# Nanobody contacts with a fructose-family PTS IIA component

The target is a Fru-family IIA component from Bacillota, part of the phosphotransferase system (PTS) that couples sugar uptake to phosphorylation. The site combines helices and adjoining loops, with hydrophobic, polar and charged residues.

Target sequence: MEISNLINKNLINLEMNVDSREEAIKVLAEMMFNDGKLKSQDDYIVDVLEREKEGTTGFGMGFAIPHGKSDAVKETCFAAGRSAKGIEWNSLDGEPVNFVILIAVPKEEAGTTHLKILSQIASNLMEDDFRDNLLQAQLEEEVINILSREMEE

Starting nanobody (VHH) sequence: QVQLVESGGGLVQAGDSLRLSCAASGLTFRLYILGWFRQAPGREREFVASINLFGKTEYGTDSVKGRFAISRDNAKNTMYLQMNSLKPEDTAVYYCAAVRFAFATDEYDYWGQGTQVTVSS

Residues are numbered sequentially along each chain, not by an antibody scheme. All structures and binding outcomes here come from computation rather than experiment.

In the starting binder, CDR1 meets target M126 and E127, and CDR2 lies against target F59 to M61, L92 and D93. CDR3 reaches from target E54 across F59 and I65 to the helix bearing L115, L118 and S119. Each step mutates the best design so far and is compared with it.

## CDR3 and the hydrophobic residues of CDR2

Step 1 examines R100L in CDR3, and the predicted call is enhanced binding. The arginine hydrogen-bonds to target S119, whereas the leucine only grazes target L115 and S119. New contacts do not explain the gain, although an uncharged side chain may be easier to accommodate beside this partly hydrophobic helix. R100L is carried forward.

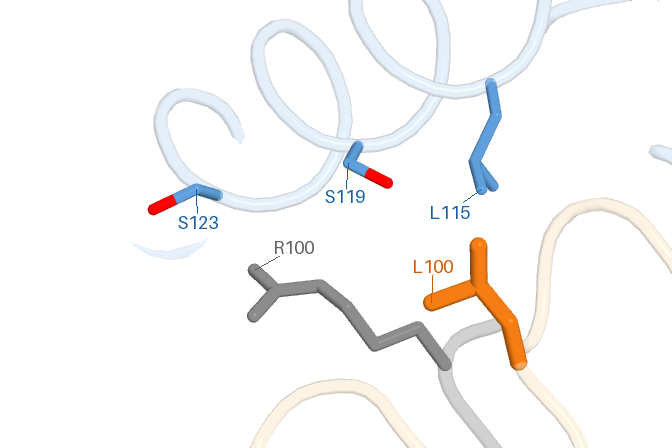
R100L near target L115, S119 and S123, with the old side chain gray, the new one orange and target residues blue. Here and below, any dashes link polar atoms that lie close in one sampled model; the text follows the consensus of the predictions, so the two can differ.

If F103M is made in CDR3 (step 2), the mutant is predicted to match the best design so far. The phenylalanine rests against target L115 and L118, while the methionine makes only marginal contact with target R51. The ring's packing therefore seems dispensable, but with no gain the mutation is not kept.

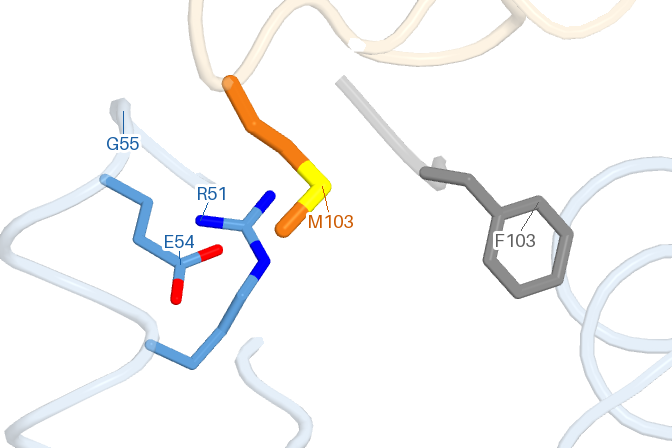
F103M near target R51, E54 and G55, with the old binder laid onto the new pose.

Step 3 concerns L53V in CDR2 and T105N in CDR3: predicted binding worsens greatly. Beforehand, binder L53 lies against target F59, and binder T105 against target E54. The double mutant cannot be placed reliably on the target, so its contacts are unknown, and this step alone cannot apportion the loss. Both mutations are discarded.

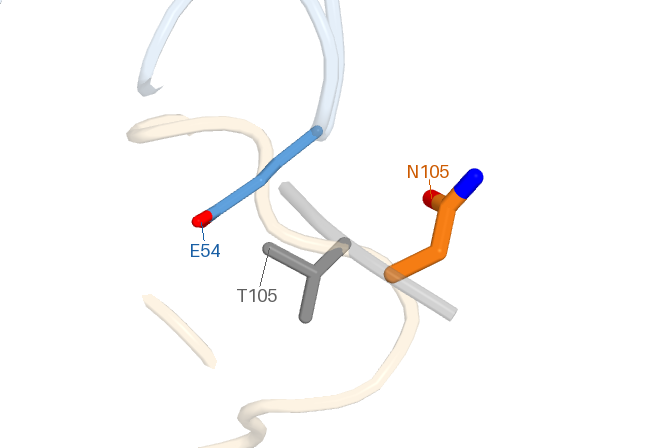
T105N beside target E54.

For F101L in CDR3, step 4 predicts essentially no change in binding. The ring touches target T57, G58, F59, I65 and L92; the smaller leucine keeps only F59 and I65. Elsewhere, binder L100 gains contact with target S119, and binder R30 loses its salt bridge to target E127. Covering the two retained hydrophobic residues may be this position's main job. F101 stays.

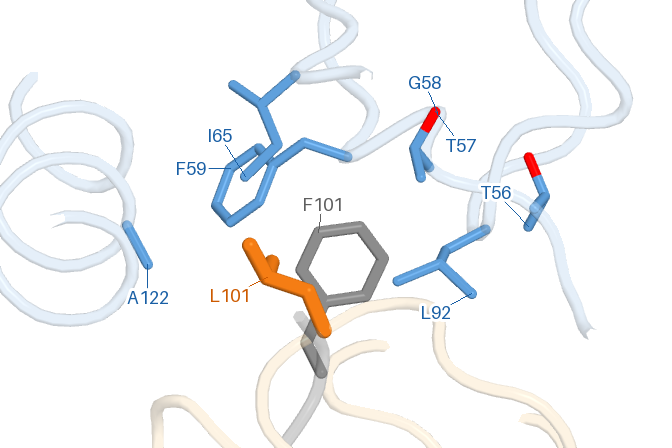
F101L among target T56, T57, G58, F59, I65, L92 and A122.

If F54V in CDR2 and F103W in CDR3 are combined (step 5), the best design so far is expected to remain the better binder. Binder F54 spans target F59, G60, M61, L92 and D93, and binder F103 meets target L115 and L118. The mutant has no dependable pose. Valine may be too small to cover both loops, or tryptophan too bulky beside the helix; neither is kept.

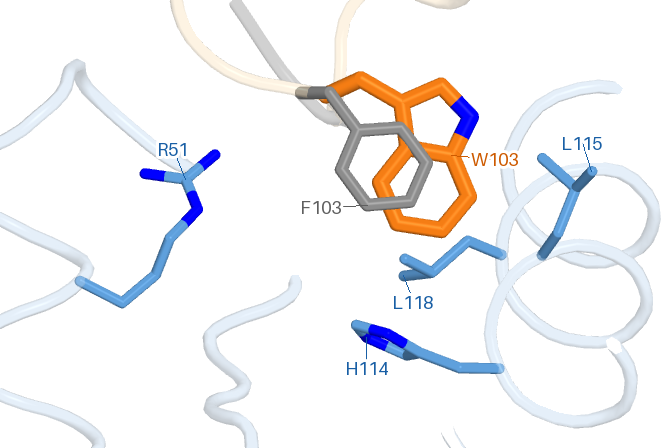
F103W near target R51, H114, L115 and L118.

## Polar contacts with target E127 and the L92 backbone

The subject of step 6 is R30A in CDR1: modelled binding worsens. The arginine lies along target M126 and forms a salt bridge with target E127, whereas alanine makes no consistent contact. Both reach and charge plausibly contribute, though step 4 loses the salt bridge without a net penalty. R30 is retained.

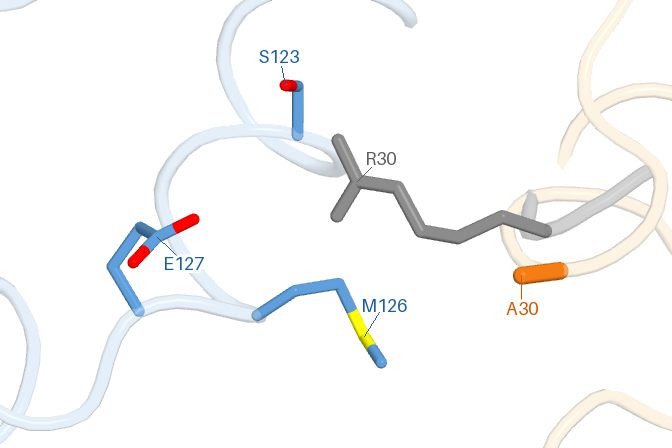
R30A near target S123, M126 and E127.

Step 7 looks at N52I in CDR2 with A104Q in CDR3, and the prediction is reduced binding. Binder N52 hydrogen-bonds to the backbone of target L92, while binder A104 just brushes target R51, E54 and G55. No trustworthy pose emerges for the mutant. Isoleucine's side chain cannot make that hydrogen bond, but the larger glutamine could also contribute. Both are dropped.

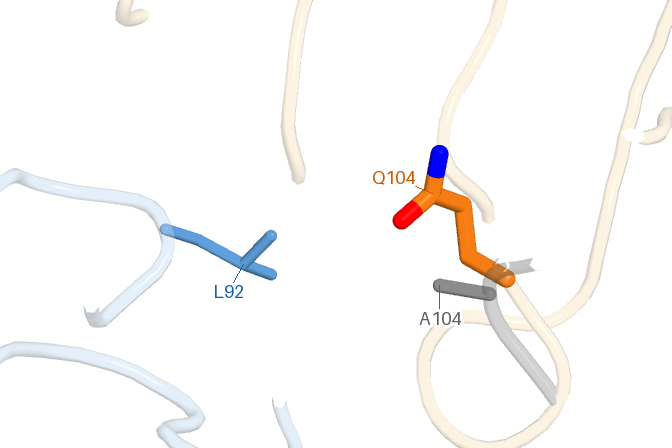
A104Q shown with target L92.

If N52S is made alone (step 8), the best design so far is predicted to bind better than the mutant, whose placement is uncertain. Serine is polar but shorter than asparagine and may not reach the target L92 backbone. A need for both hydrogen bonding and reach would fit both replacements tried here. N52 stays.

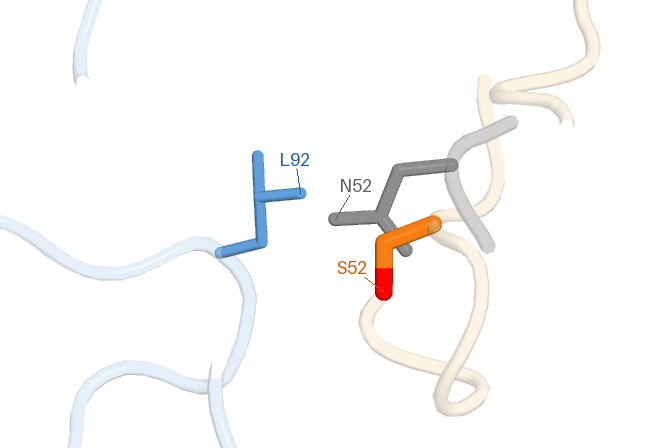
N52S beside target L92.

## The hydrophobic surface and its margins

Step 9 concerns F103E in CDR3: computed binding holds. Glutamate keeps the contact with target L115 but not L118, and binder L100 gains contact with target S119. Tolerance of even a charged residue again suggests that position 103 is not a hydrophobic anchor. The mutation is not adopted.

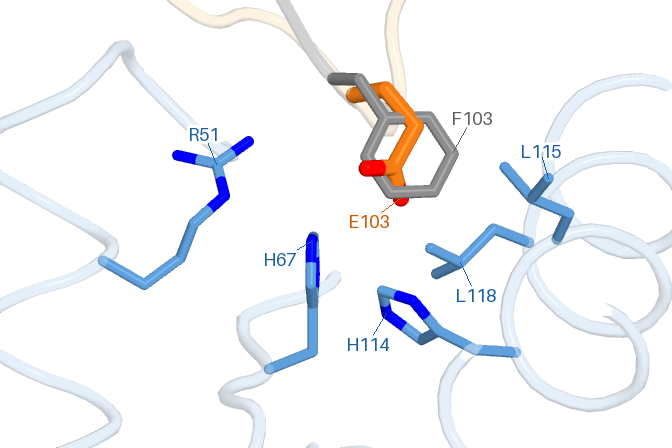
F103E near target R51, H67, H114, L115 and L118.

Step 10 examines F54Y in CDR2 with A102P in CDR3, and the predicted call is enhanced binding. Tyrosine preserves the phenylalanine's packing and adds a hydrogen bond to the target F59 backbone. At binder position 102, a backbone hydrogen bond to target H67 gives way to one with target R51, and proline touches target I65 as well as L118. The added hydroxyl, a stiffer CDR3 or both could be responsible. Both mutations are carried forward.

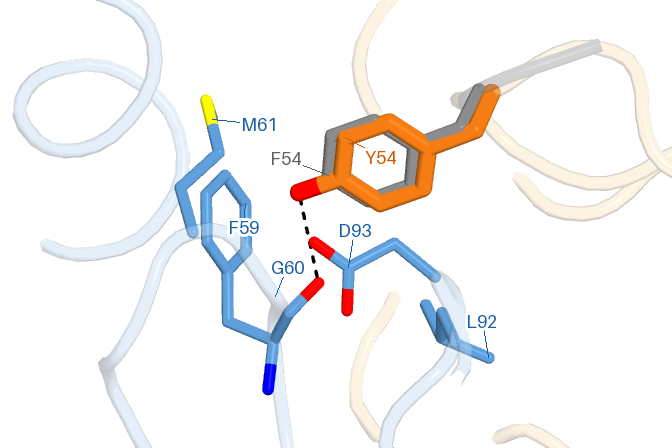
F54Y against target F59, G60, M61, L92 and D93.

If T28D is introduced in CDR1 (step 11), the mutant is expected to bind about as well as the best design so far. Neither residue contacts the target consistently, which fits the outcome, although binder R30 loses its packing against target M126. The mutation is not kept at this step.

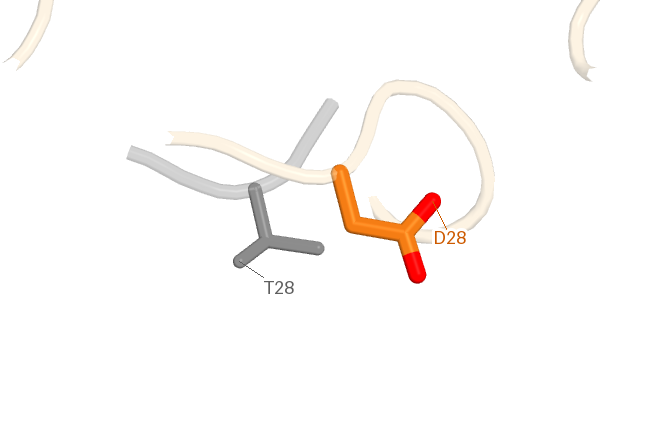
T28D, with no target residue close enough to be drawn.

The mutation in step 12 is L53V alone, in CDR2: predicted binding worsens greatly. The leucine sits against target F59 and L92, and the valine variant has no reliable pose. Valine is also hydrophobic, but it is shorter and branches nearer the backbone, so it probably cannot fill the same space. This mutation could also suffice to explain step 3. L53 is retained.

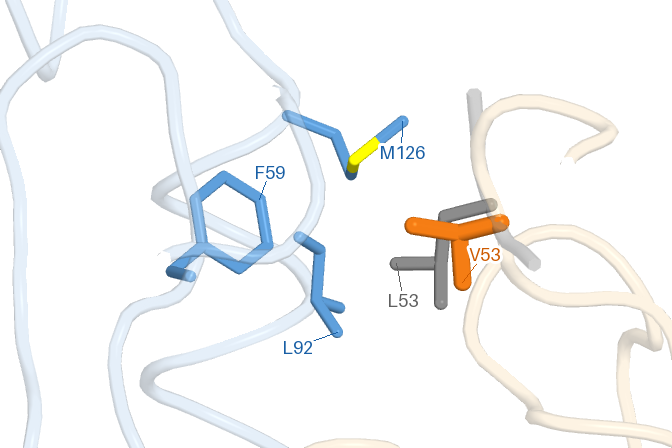
L53V near target F59, L92 and M126.

## CDR3 beside target R51 and E54

For F103R, step 13 predicts greatly enhanced binding. The side chain leaves target L115 and L118 to form a salt bridge with target E54 and lie against target R51, despite the like charge. Binder L100, F101 and P102 gain contacts with target L118, H67 and G55, respectively. Meanwhile, binder Y54 loses target M61, and binder F101 loses target G58 and L92.

The salt bridge is a plausible cause, since neither methionine nor glutamate supplies it, but the wider rearrangement may also matter, and those variants precede F54Y and A102P. F103R is carried forward.

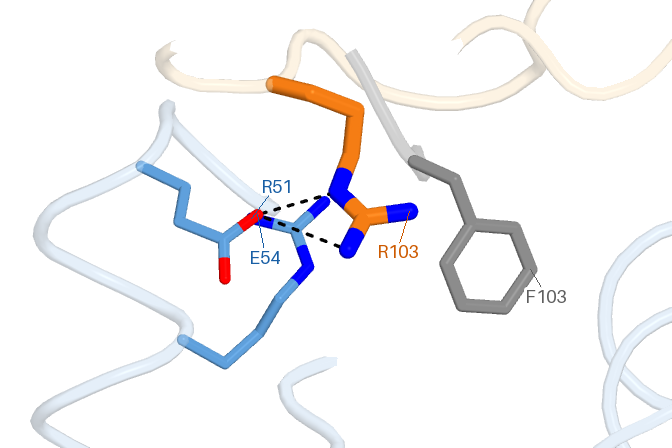
F103R near target R51 and E54, with the old binder laid onto the new pose.

If A104I and D109T are made together (step 14), the best design so far remains the better predicted binder. Like alanine, isoleucine touches target E54 and shares a backbone-to-backbone hydrogen bond with it. Binder D109 rests against target L115, which threonine scarcely reaches, and binder P102 loses its hydrogen bond to target R51. Either loss could matter, and neither mutation can be singled out. Both are discarded.

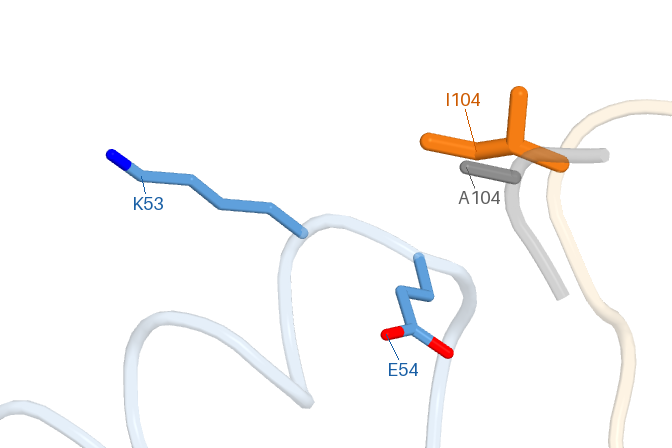
A104I beside target K53 and E54.

Step 15 concerns A104G: modelled binding holds. Glycine loses the backbone hydrogen bond to target E54 and keeps only a glancing contact, suggesting that the alanine's interactions add little overall. A104 stays.

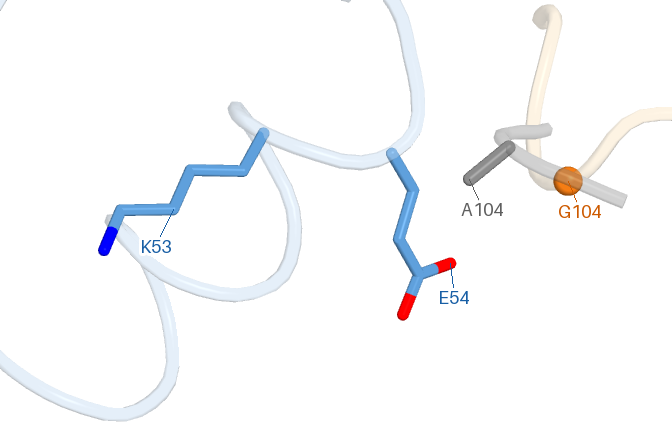
A104G beside target K53 and E54.

## CDR1 beside the helix bearing target M126

Step 16 looks at T28D with L31I, and the prediction is enhanced binding. Binder T28 has no consistent contact, whereas D28 hydrogen-bonds to target S123. Binder L31 touches target S123 and M126; I31 instead meets target F59, S119, A122 and M126, bridging loop and helix. T28D is neutral in step 11, but on an earlier design and without this hydrogen bond, so the gain cannot be assigned to L31I alone. Both mutations are kept.

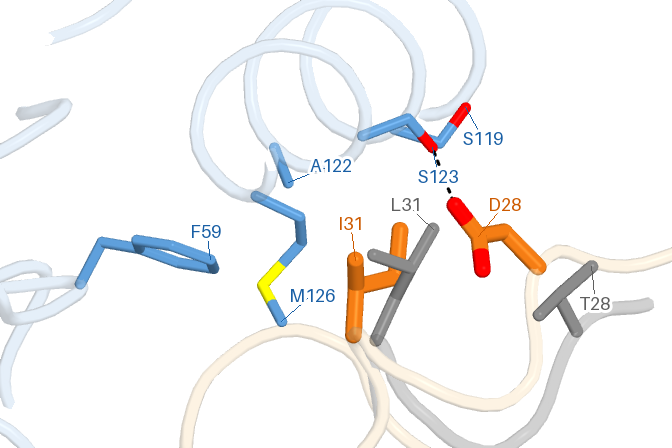
L31I and T28D near target F59, S119, A122, S123 and M126.

## The complete interface

The best design overall carries T28D, L31I, F54Y, R100L, A102P and F103R. It is predicted to bind far better than the starting nanobody, and its interface is modelled with confidence.

Final sequence: QVQLVESGGGLVQAGDSLRLSCAASGLDFRIYILGWFRQAPGREREFVASINLYGKTEYGTDSVKGRFAISRDNAKNTMYLQMNSLKPEDTAVYYCAAVLFPRATDEYDYWGQGTQVTVSS

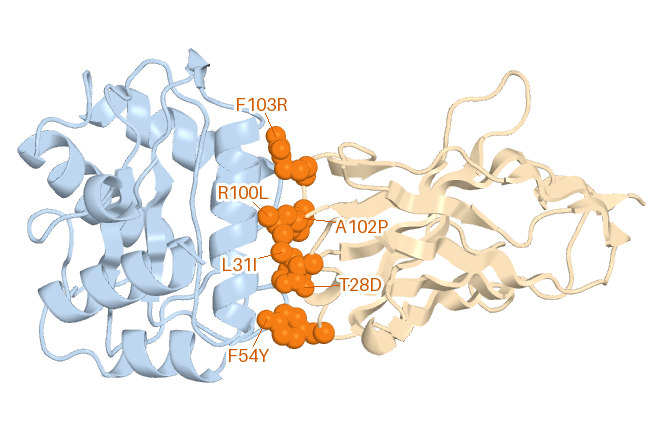
The whole final complex, with the target pale blue, the binder pale orange and side chains that differ from the start as orange spheres.

The predictions favor a closely fitted CDR2 against target F59 and L92: leucine at binder position 53, asparagine at 52 to hydrogen-bond to the target backbone, and an aromatic ring at 54, where tyrosine adds a further hydrogen bond. In CDR3 they favor leucine over arginine at 100, a hydrophobic residue at 101 over target F59 and I65, proline at 102 (tested only with Y54), and especially arginine at 103 facing target E54. In CDR1 they favor arginine at 30 beside target M126 and E127, with the binder's D28 and I31 pair along the neighbouring helix.

The predictions argue most strongly against shortening binder L53 to valine, and also against R30A and N52S. The pairs F54V with F103W, N52I with A104Q, and A104I with D109T are likewise disfavored, although their individual contributions remain unresolved.